Minibinder edits against bacterial translation initiation factor IF-3

The binder covers a largely hydrophobic patch of IF-3's strands, along with neighbouring loops and one side of a helix. It is a helical protein of 63 residues.

Target sequence: MEKDTKVMVNRKIRAKEVRLISETGEQLGILSLDKAIEMAEERGLDLVEVAPAATPPVCKIMDYGKYKYQQHKRAQESKKHQKVIHIKEIKLRPKTEEHDFQFKKEHVRKFLLDGNKVKVTVVFRGREMTHFEIGEELLNRMAKEVEGEGLIEQPPKKEGRNMTLLLVAKNHGQRKEKPKKEGLEDAKGQNE

Starting binder: PSPEEREAMRIGRAIYATILDAAKDKSIAMRMETANEGAEFLLGMGMTDEQVAEIRRIVEAQQ

In silico complex, binder last:
Amino acid sequence: MEKDTKVMVNRKIRAKEVRLISETGEQLGILSLDKAIEMAEERGLDLVEVAPAATPPVCKIMDYGKYKYQQHKRAQESKKHQKVIHIKEIKLRPKTEEHDFQFKKEHVRKFLLDGNKVKVTVVFRGREMTHFEIGEELLNRMAKEVEGEGLIEQPPKKEGRNMTLLLVAKNHGQRKEKPKKEGLEDAKGQNE
Amino acid sequence: PSPEEREAMRIGRAIYATILDAAKDKSIAMRMETANEGAEFLLGMGMTDEQVAEIRRIVEAQQ
């Protein structure tokens, strides 16, 4: 049975306060959970927890049944949806100071320990764009220093004004139900 | 783009911008996690990967 993750609705939301978005996308501010639910009910809609990690959580007034239906259809076809959402991003500059590097490395380590993929991006500006080797060295260093927690999925690659490293958690495969043949074959527009 | 697509993109940008604003004073890890939750929500609403990527580029560039 496929669950669409832990989207909480209405009374299942555990926060006491929420940042509320109206049905039309307008910010309504920070409200108590009870008031937010009341506003959704007055509109004949639901209160849906959009971003649980925020403090207070961000919630939106919307039709949950319609959302749930669309999620189930998307989940039947979309391994890409799972891959996009599971990638965390950390940005660096070519001249990242040692303290900032160590700080960001610790976040890369935490993301990998949580079972995520991590996209580490070096952003170049101006004359820095003539020195991509510095970014490559920085990314290779990052990969080396977190090799206990993660593996390189994509080595440093230049992408326009950026250079990107993609790391995967050592336990990544345990957390994902891998389609048997599907990683590459899915590019042919077929699901299994 | 159709009027419906433009409205969906407007709403998506508003949702995503609200989510980023809600986490603006948090740690880097929390901001990134919250942004990723927002992107997942937009996909769940039926937006394509391309639409979500565009929303992220536009909204994040306004930081």
């Amino acid at each position: 049975m496929e669950k669409d993750t832990k989207v909480m609705v209405n009374r299942k939301i555990r926060a006491k306060e929420v940042r509320l978005i109206s049905e039309t996308g307008e910010q309504l501010g920070i409200l108590s959970l009870d008031k937010a639910i009341e506003m959704a009910e007055e509109r004949g809609l639901d209160l849906v927890e959009v971003a649980p990690a925020a403090t207070p959580p961000v919630c939106k007034i919307m039709d949950y049944g319609k959302y749930k239906y669309q999620q189930h259809k998307r989940a039947q076809e979309s391994k890409k949806h799972q891959k996009v959402i599971h990638i965390k991003e950390i940005k660096l500059r070519p001249k990242t100071e040692e303290h900032d590097f160590q700080f960001k490395k610790e976040h890369v380590r935490k993301f990998l320990l949580d079972g995520n993929k991590v996209k580490v991006t070096v952003v170049f500006r101006g004359r820095e764009m003539t020195h991509f080797e510095i970014g490559e060295e920085l990314l290779n260093r990052m990969a080396k220093e977190v090799e206990g927690e993660g593996l390189i999925e994509q080595p440093p690659k230049k992408e326009g004004r950026n250079m990107t490293l993609l790391l995967v958690a050592k336990n990544h495969g345990q957390r994902k139900e891998k389609p048997k043949k599907e990683g590459l074959e899915d590019a042919k527009g077929q699901n299994e | 783009p159709s009027p419906e697509e433009r409205e969906a993109m407007r709403i998506g940008r508003a949702i995503y911008a609200t989510i980023l604003d809600a986490a603006k004073d948090k740690s880097i890890a929390m901001r990134m996690e919250t942004a990723n939750e927002g992107a997942e929500f937009l996909l769940g609403m039926g937006m394509t990967d391309e639409q979500v990527a565009e929303i992220r580029r536009i909204v994040e560039a306004q930081q």

All structures and binding changes here come from computation, not experiment.

1. Q: Does isoleucine in place of the binder's Thr34 enhance binding to the target? A: Yes, it is predicted to, and the edit is carried forward. Threonine, on helix 2, only grazes target Ala53. In a shifted pose, isoleucine rests against both Ala53 and Ala54, whose methyl groups probably suit a larger, nonpolar partner.

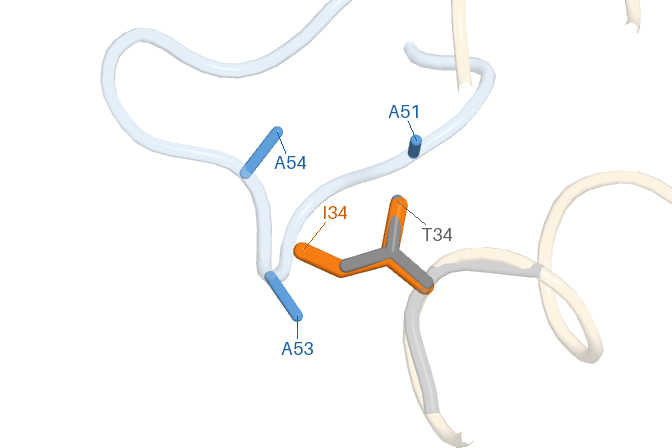
Isoleucine in place of Thr34 near target Ala51, Ala53 and Ala54, with the old side chain gray, the new one orange and the target's residues blue. Throughout, dashed lines are the polar contacts of just the one model drawn; a bond that most other predictions lack is treated as absent in the text.

2. Q: Does histidine in place of the binder's Arg31 do anything to binding at all? A: Not really; it is modelled as neutral and is not kept. Neither side chain holds a steady target contact from this spot on helix 2, although the pose moves and binder Glu33 meets target Ala53.

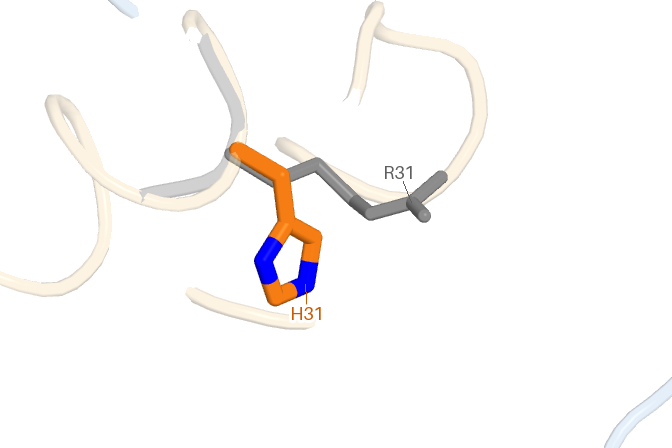
Histidine in place of Arg31, with no target residue near enough to draw.

3. Q: Would the mutant with aspartate in place of Glu40 bind better or worse than the best design so far? A: Neither; predicted binding is about the same, so Glu40 stays. This helix 2 glutamate merely brushes target Tyr67 and Lys83. The shorter aspartate loses touch as the pose shifts, apparently giving up little.

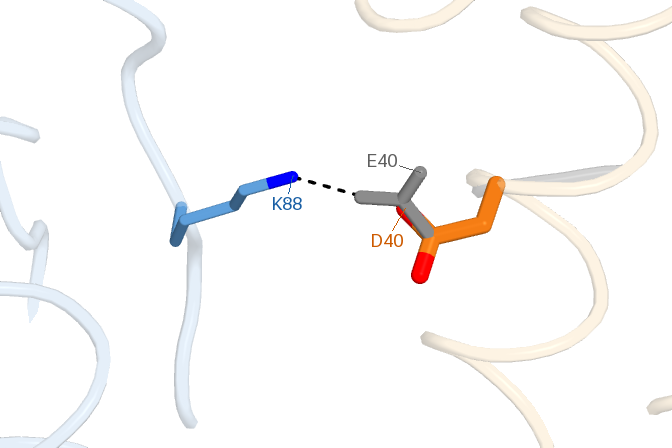
Aspartate in place of Glu40, shown with target Lys88.

4. Q: Do aspartate in place of the binder's Ile28 and glutamine in place of its Glu37 enhance binding? A: Yes, computed binding improves, and both helix 2 edits are kept. Like glutamate, glutamine lies along target Ala51, Pro52 and Ala53 and hydrogen-bonds to the Ala53 backbone. Ile28 has no steady partner, while Asp28 sits near the like-charged target Asp100. The pose shifts, bringing binder Glu33 onto target Ala53 and breaking binder Asp49's salt bridge to target Arg74. These contacts do not explain the gain, and neither edit can be credited alone.

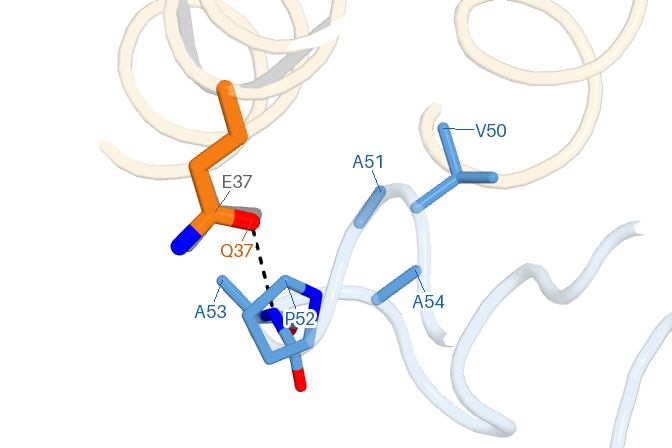
Glutamine in place of Glu37, beside target residues Val50 through Ala54.

5. Q: Does tyrosine in place of the binder's Glu60 affect binding at all? A: Not really, by prediction, so Glu60 remains. On helix 3, tyrosine trades a salt bridge with target Lys91 for packing against it and removes a like charge near target Glu89, which now pairs with binder Arg56. The gains and losses may cancel.

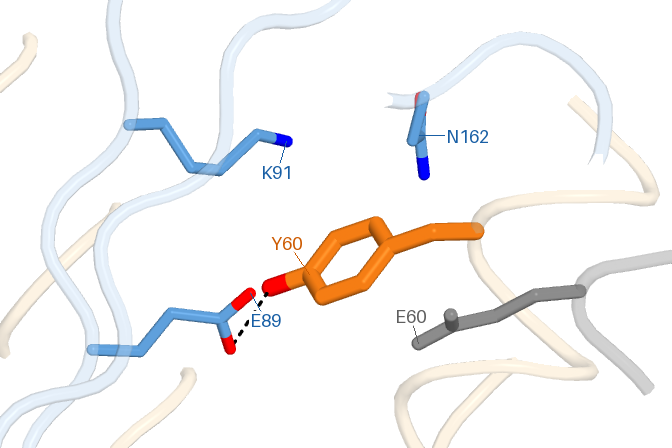
Tyrosine in place of Glu60, with target Glu89, Lys91 and Asn162.

6. Q: Would the mutant with valine in place of Ile19 bind better or worse than the best design so far? A: Better, as modelled, and valine is carried forward. From helix 1, isoleucine touches target Val50, Ala51 and Val58, whereas valine keeps only Ala51 and Val58. The smaller branched side chain may fit more easily against the strands, though the contacts alone do not show why.

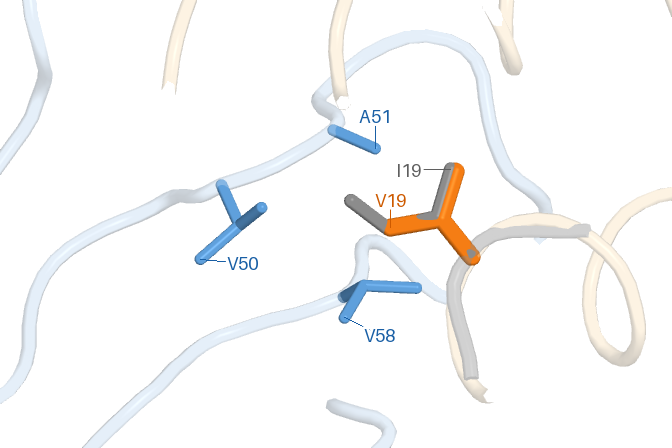
Valine in place of Ile19, with target Val50, Ala51 and Val58.

7. Q: Does arginine in place of the binder's Lys26 enhance binding? A: No, predicted binding is unaltered, and lysine stays. Both hydrogen-bond from a binder loop to target Thr55. Arginine also bonds to the backbone of target Ala53, with no evident benefit.

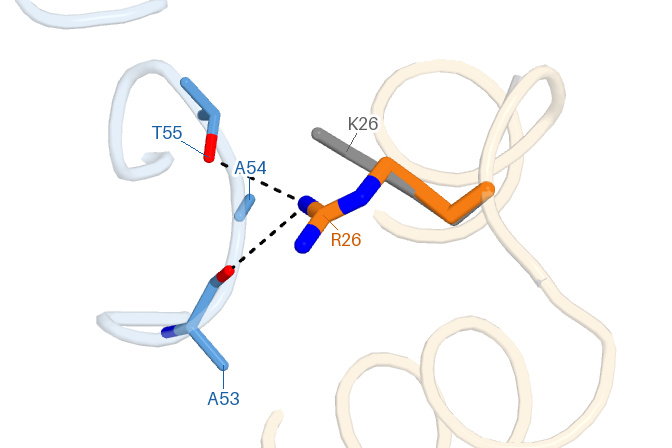
Arginine in place of Lys26, near target Ala53, Ala54 and Thr55.

8. Q: Does serine in place of the binder's Lys26 do anything to binding? A: Not really; the computed effect is neutral, and the edit is dropped. The short serine loses the hydrogen bond to target Thr55, suggesting that this bond is dispensable.

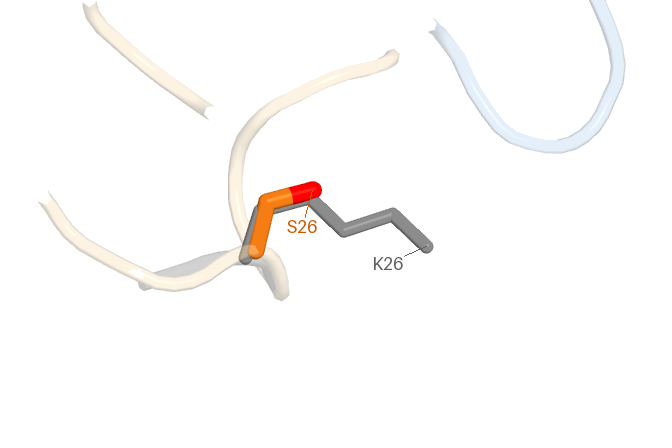
Serine in place of Lys26, with no target residue within drawing range.

9. Q: Would the mutant with isoleucine in place of Thr18 bind the target better or worse than the best design so far? A: Neither; the two are expected to bind about equally, so the binder keeps threonine. Both residues reach target Arg19, Ile21 and Gln27 from helix 1. Isoleucine gives up the hydrogen bond to Gln27, so a compact, branched shape may matter more than the hydroxyl.

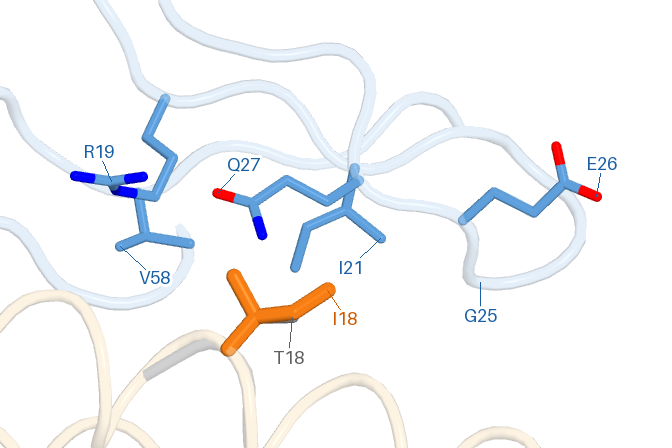
Isoleucine in place of Thr18, among target Arg19, Ile21, Gln27 and Val58.

10. Q: Does isoleucine in place of the binder's Gln37 enhance binding? A: No, it reduces predicted binding, so glutamine stays. Isoleucine only skims target Val50, Ala51 and Pro52, and its side chain cannot hydrogen-bond to the Ala53 backbone. Binder Glu33 also leaves that alanine. New contacts from binder Thr18 to target Val58 and binder Ala22 to target Thr55 apparently fail to compensate.

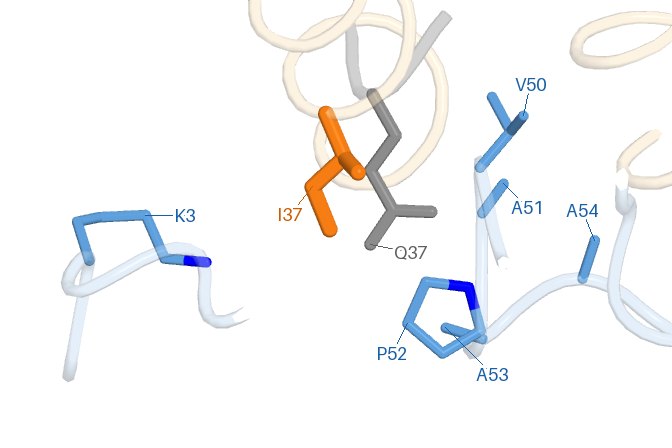
Isoleucine in place of Gln37, beside target residues Val50 through Ala54.

11. Q: Do serine in place of the binder's Ala14 and tyrosine in place of its Gly46 change binding at all? A: Yes, they are predicted to weaken it, and neither is kept. Serine, on helix 1, retains the contact with target Gly25 and bonds to its backbone. The loop glycine hardly reaches target Gln70, whereas tyrosine lies against Gln70, Arg74 and Glu77, hydrogen-bonding to Glu77 in a shifted pose. The added contacts do not explain the loss, and either edit could be responsible.

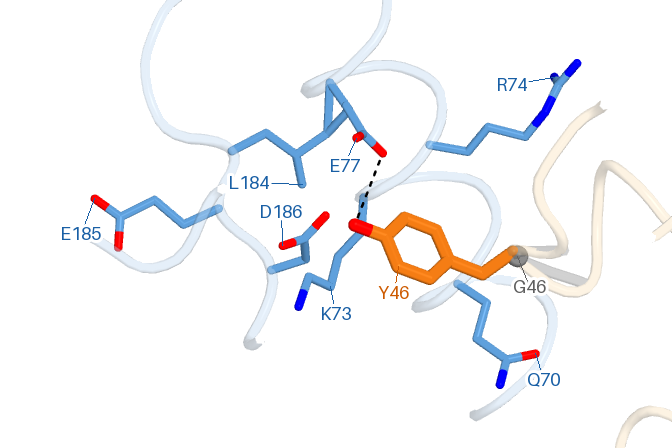
Tyrosine in place of Gly46, near target Gln70, Lys73, Arg74 and Glu77.

12. Q: Would the mutant with arginine in place of Leu43 bind better or worse than the best design so far? A: About the same, as computed, so leucine remains. Both lean on target Arg74 from helix 2. Arginine brings a like charge close, perhaps offset by a new salt bridge from binder Glu40 to Arg74.

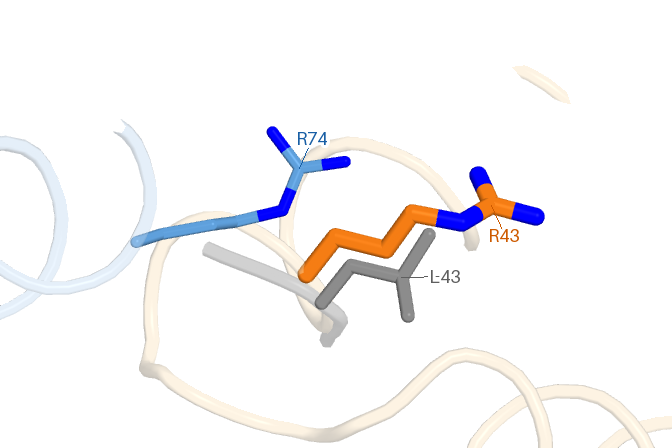
Arginine in place of Leu43, next to target Arg74.

13. Q: Do tyrosine in place of the binder's Thr18 and tyrosine in place of its Phe41 enhance binding? A: No, predicted binding falls sharply, and both are dropped. Tyr18 keeps threonine's packing partners but hydrogen-bonds to the backbone of target Gly29 instead of to Gln27. On helix 2, Phe41 nestles among target Val48, Val50, Met62 and Tyr67, while Tyr41 exchanges Val48 for Lys60. The pose shifts, parting binder Arg10, Ala14 and Met45 from target Thr24, Gly25 and Tyr67, respectively. Bulk at 18, a hydroxyl in the hydrophobic patch at 41, or both may be responsible.

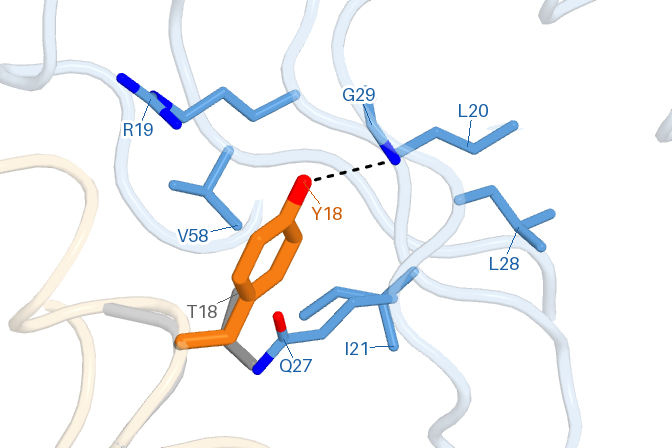
Tyrosine in place of Thr18, with target Arg19, Ile21, Gln27 and Gly29.

14. Q: Does leucine in place of the binder's Phe41 do anything to binding? A: Yes, it weakens modelled binding, so phenylalanine stays. Leucine touches target Val50 and Lys60 but misses Val48, Met62 and Tyr67. The binder shifts and, despite some new contacts, its Arg10, Ala14 and Thr18 lose target Thr24, Gly25 and Arg19, respectively. The broad ring probably both fills the patch and steadies the pose.

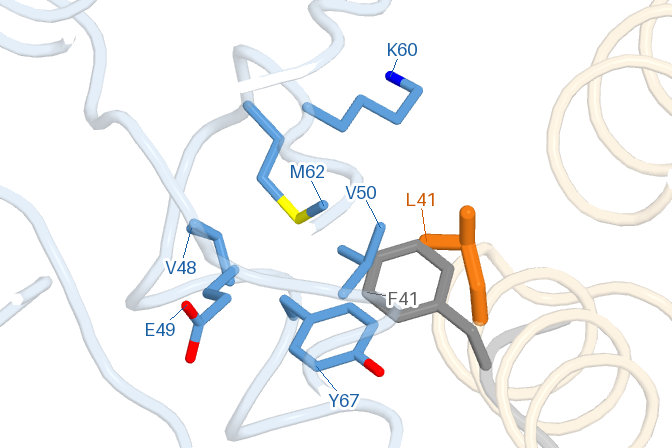
Leucine in place of Phe41, among target Val48, Val50, Lys60, Met62 and Tyr67.

15. Q: Would the mutant with phenylalanine in place of Leu43 bind the target better or worse than the best design so far? A: Neither; predicted binding is much the same, and the edit is not adopted. The ring settles against target His86 rather than Arg74, which now bonds to this binder residue's backbone. Added contacts with target His86, Lys88 and Ile90 from elsewhere on helix 2 bring no apparent advantage.

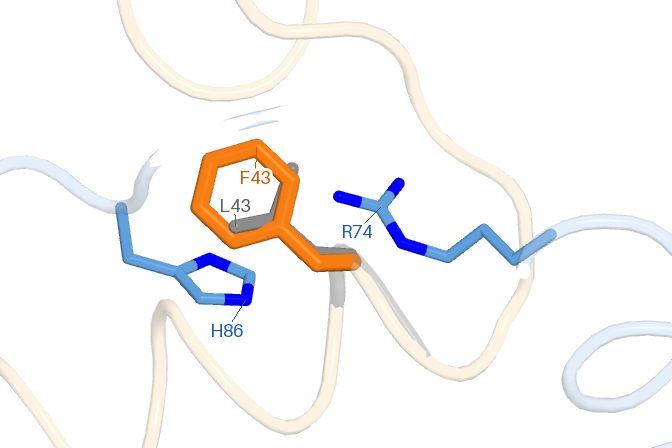
Phenylalanine in place of Leu43, with target Arg74 and His86.

16. Q: Does aspartate in place of the binder's Leu43 enhance binding? A: No, computed binding is unaltered, and leucine stays. Aspartate keeps the contact with target Arg74 and adds a salt bridge. Since opposite charges fare alike here, water may be screening the interaction.

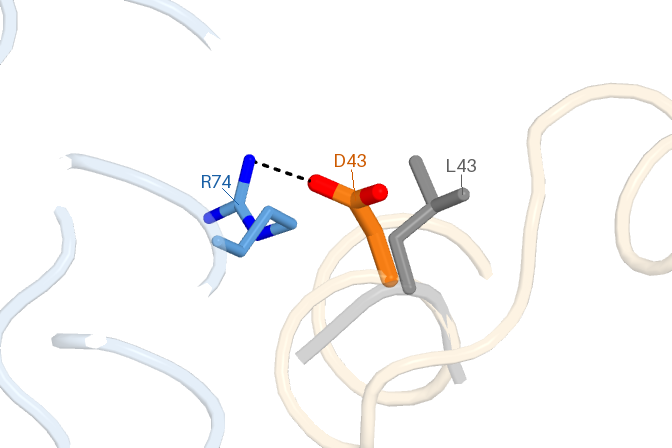
Aspartate in place of Leu43, next to target Arg74.

17. Q: Does isoleucine in place of the binder's Lys26 affect binding at all? A: Yes, it is predicted to weaken it, so lysine remains. The hydrogen bond to target Thr55 disappears, but serine loses it harmlessly, so contacts do not explain the drop. A branched, hydrophobic residue may suit this binder loop poorly.

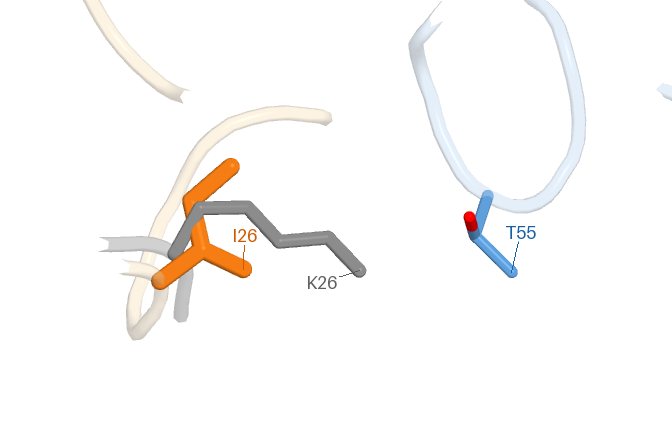
Isoleucine in place of Lys26, near target Thr55.

The best design overall is mutant 6, which carries Val19, Asp28, Ile34 and Gln37 and is predicted to bind far better than the start.

Final binder: PSPEEREAMRIGRAIYATVLDAAKDKSDAMRMEIANQGAEFLLGMGMTDEQVAEIRRIVEAQQ

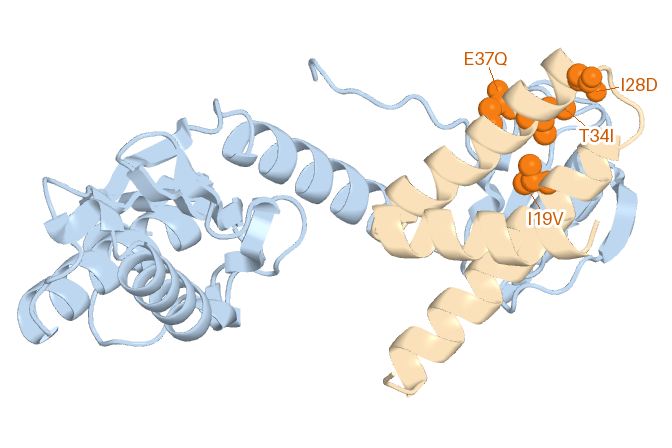
The whole final complex, with the target pale blue, the binder pale orange and side chains that differ from the start as orange spheres.

Against this target, the predictions favor phenylalanine at binder position 41, spanning target Val48, Val50, Met62 and Tyr67, and a compact valine at 19, against target Ala51 and Val58. Around target Ala53, they favor a nonpolar isoleucine at binder position 34 and a side chain at 37 that can bond to the target backbone, with glutamine there preferred when paired with Asp28. Binder Arg10, Ala14, Ile15, Thr18, Asp21 and Met45 also line the modelled interface.

Binder position 43 tolerates varied chemistry, and the edits at 31, 40 and 60 make little predicted difference. The predictions argue against leucine at 41, isoleucine at 26 or 37, serine at 14 combined with tyrosine at 46, and above all paired tyrosines at 18 and 41.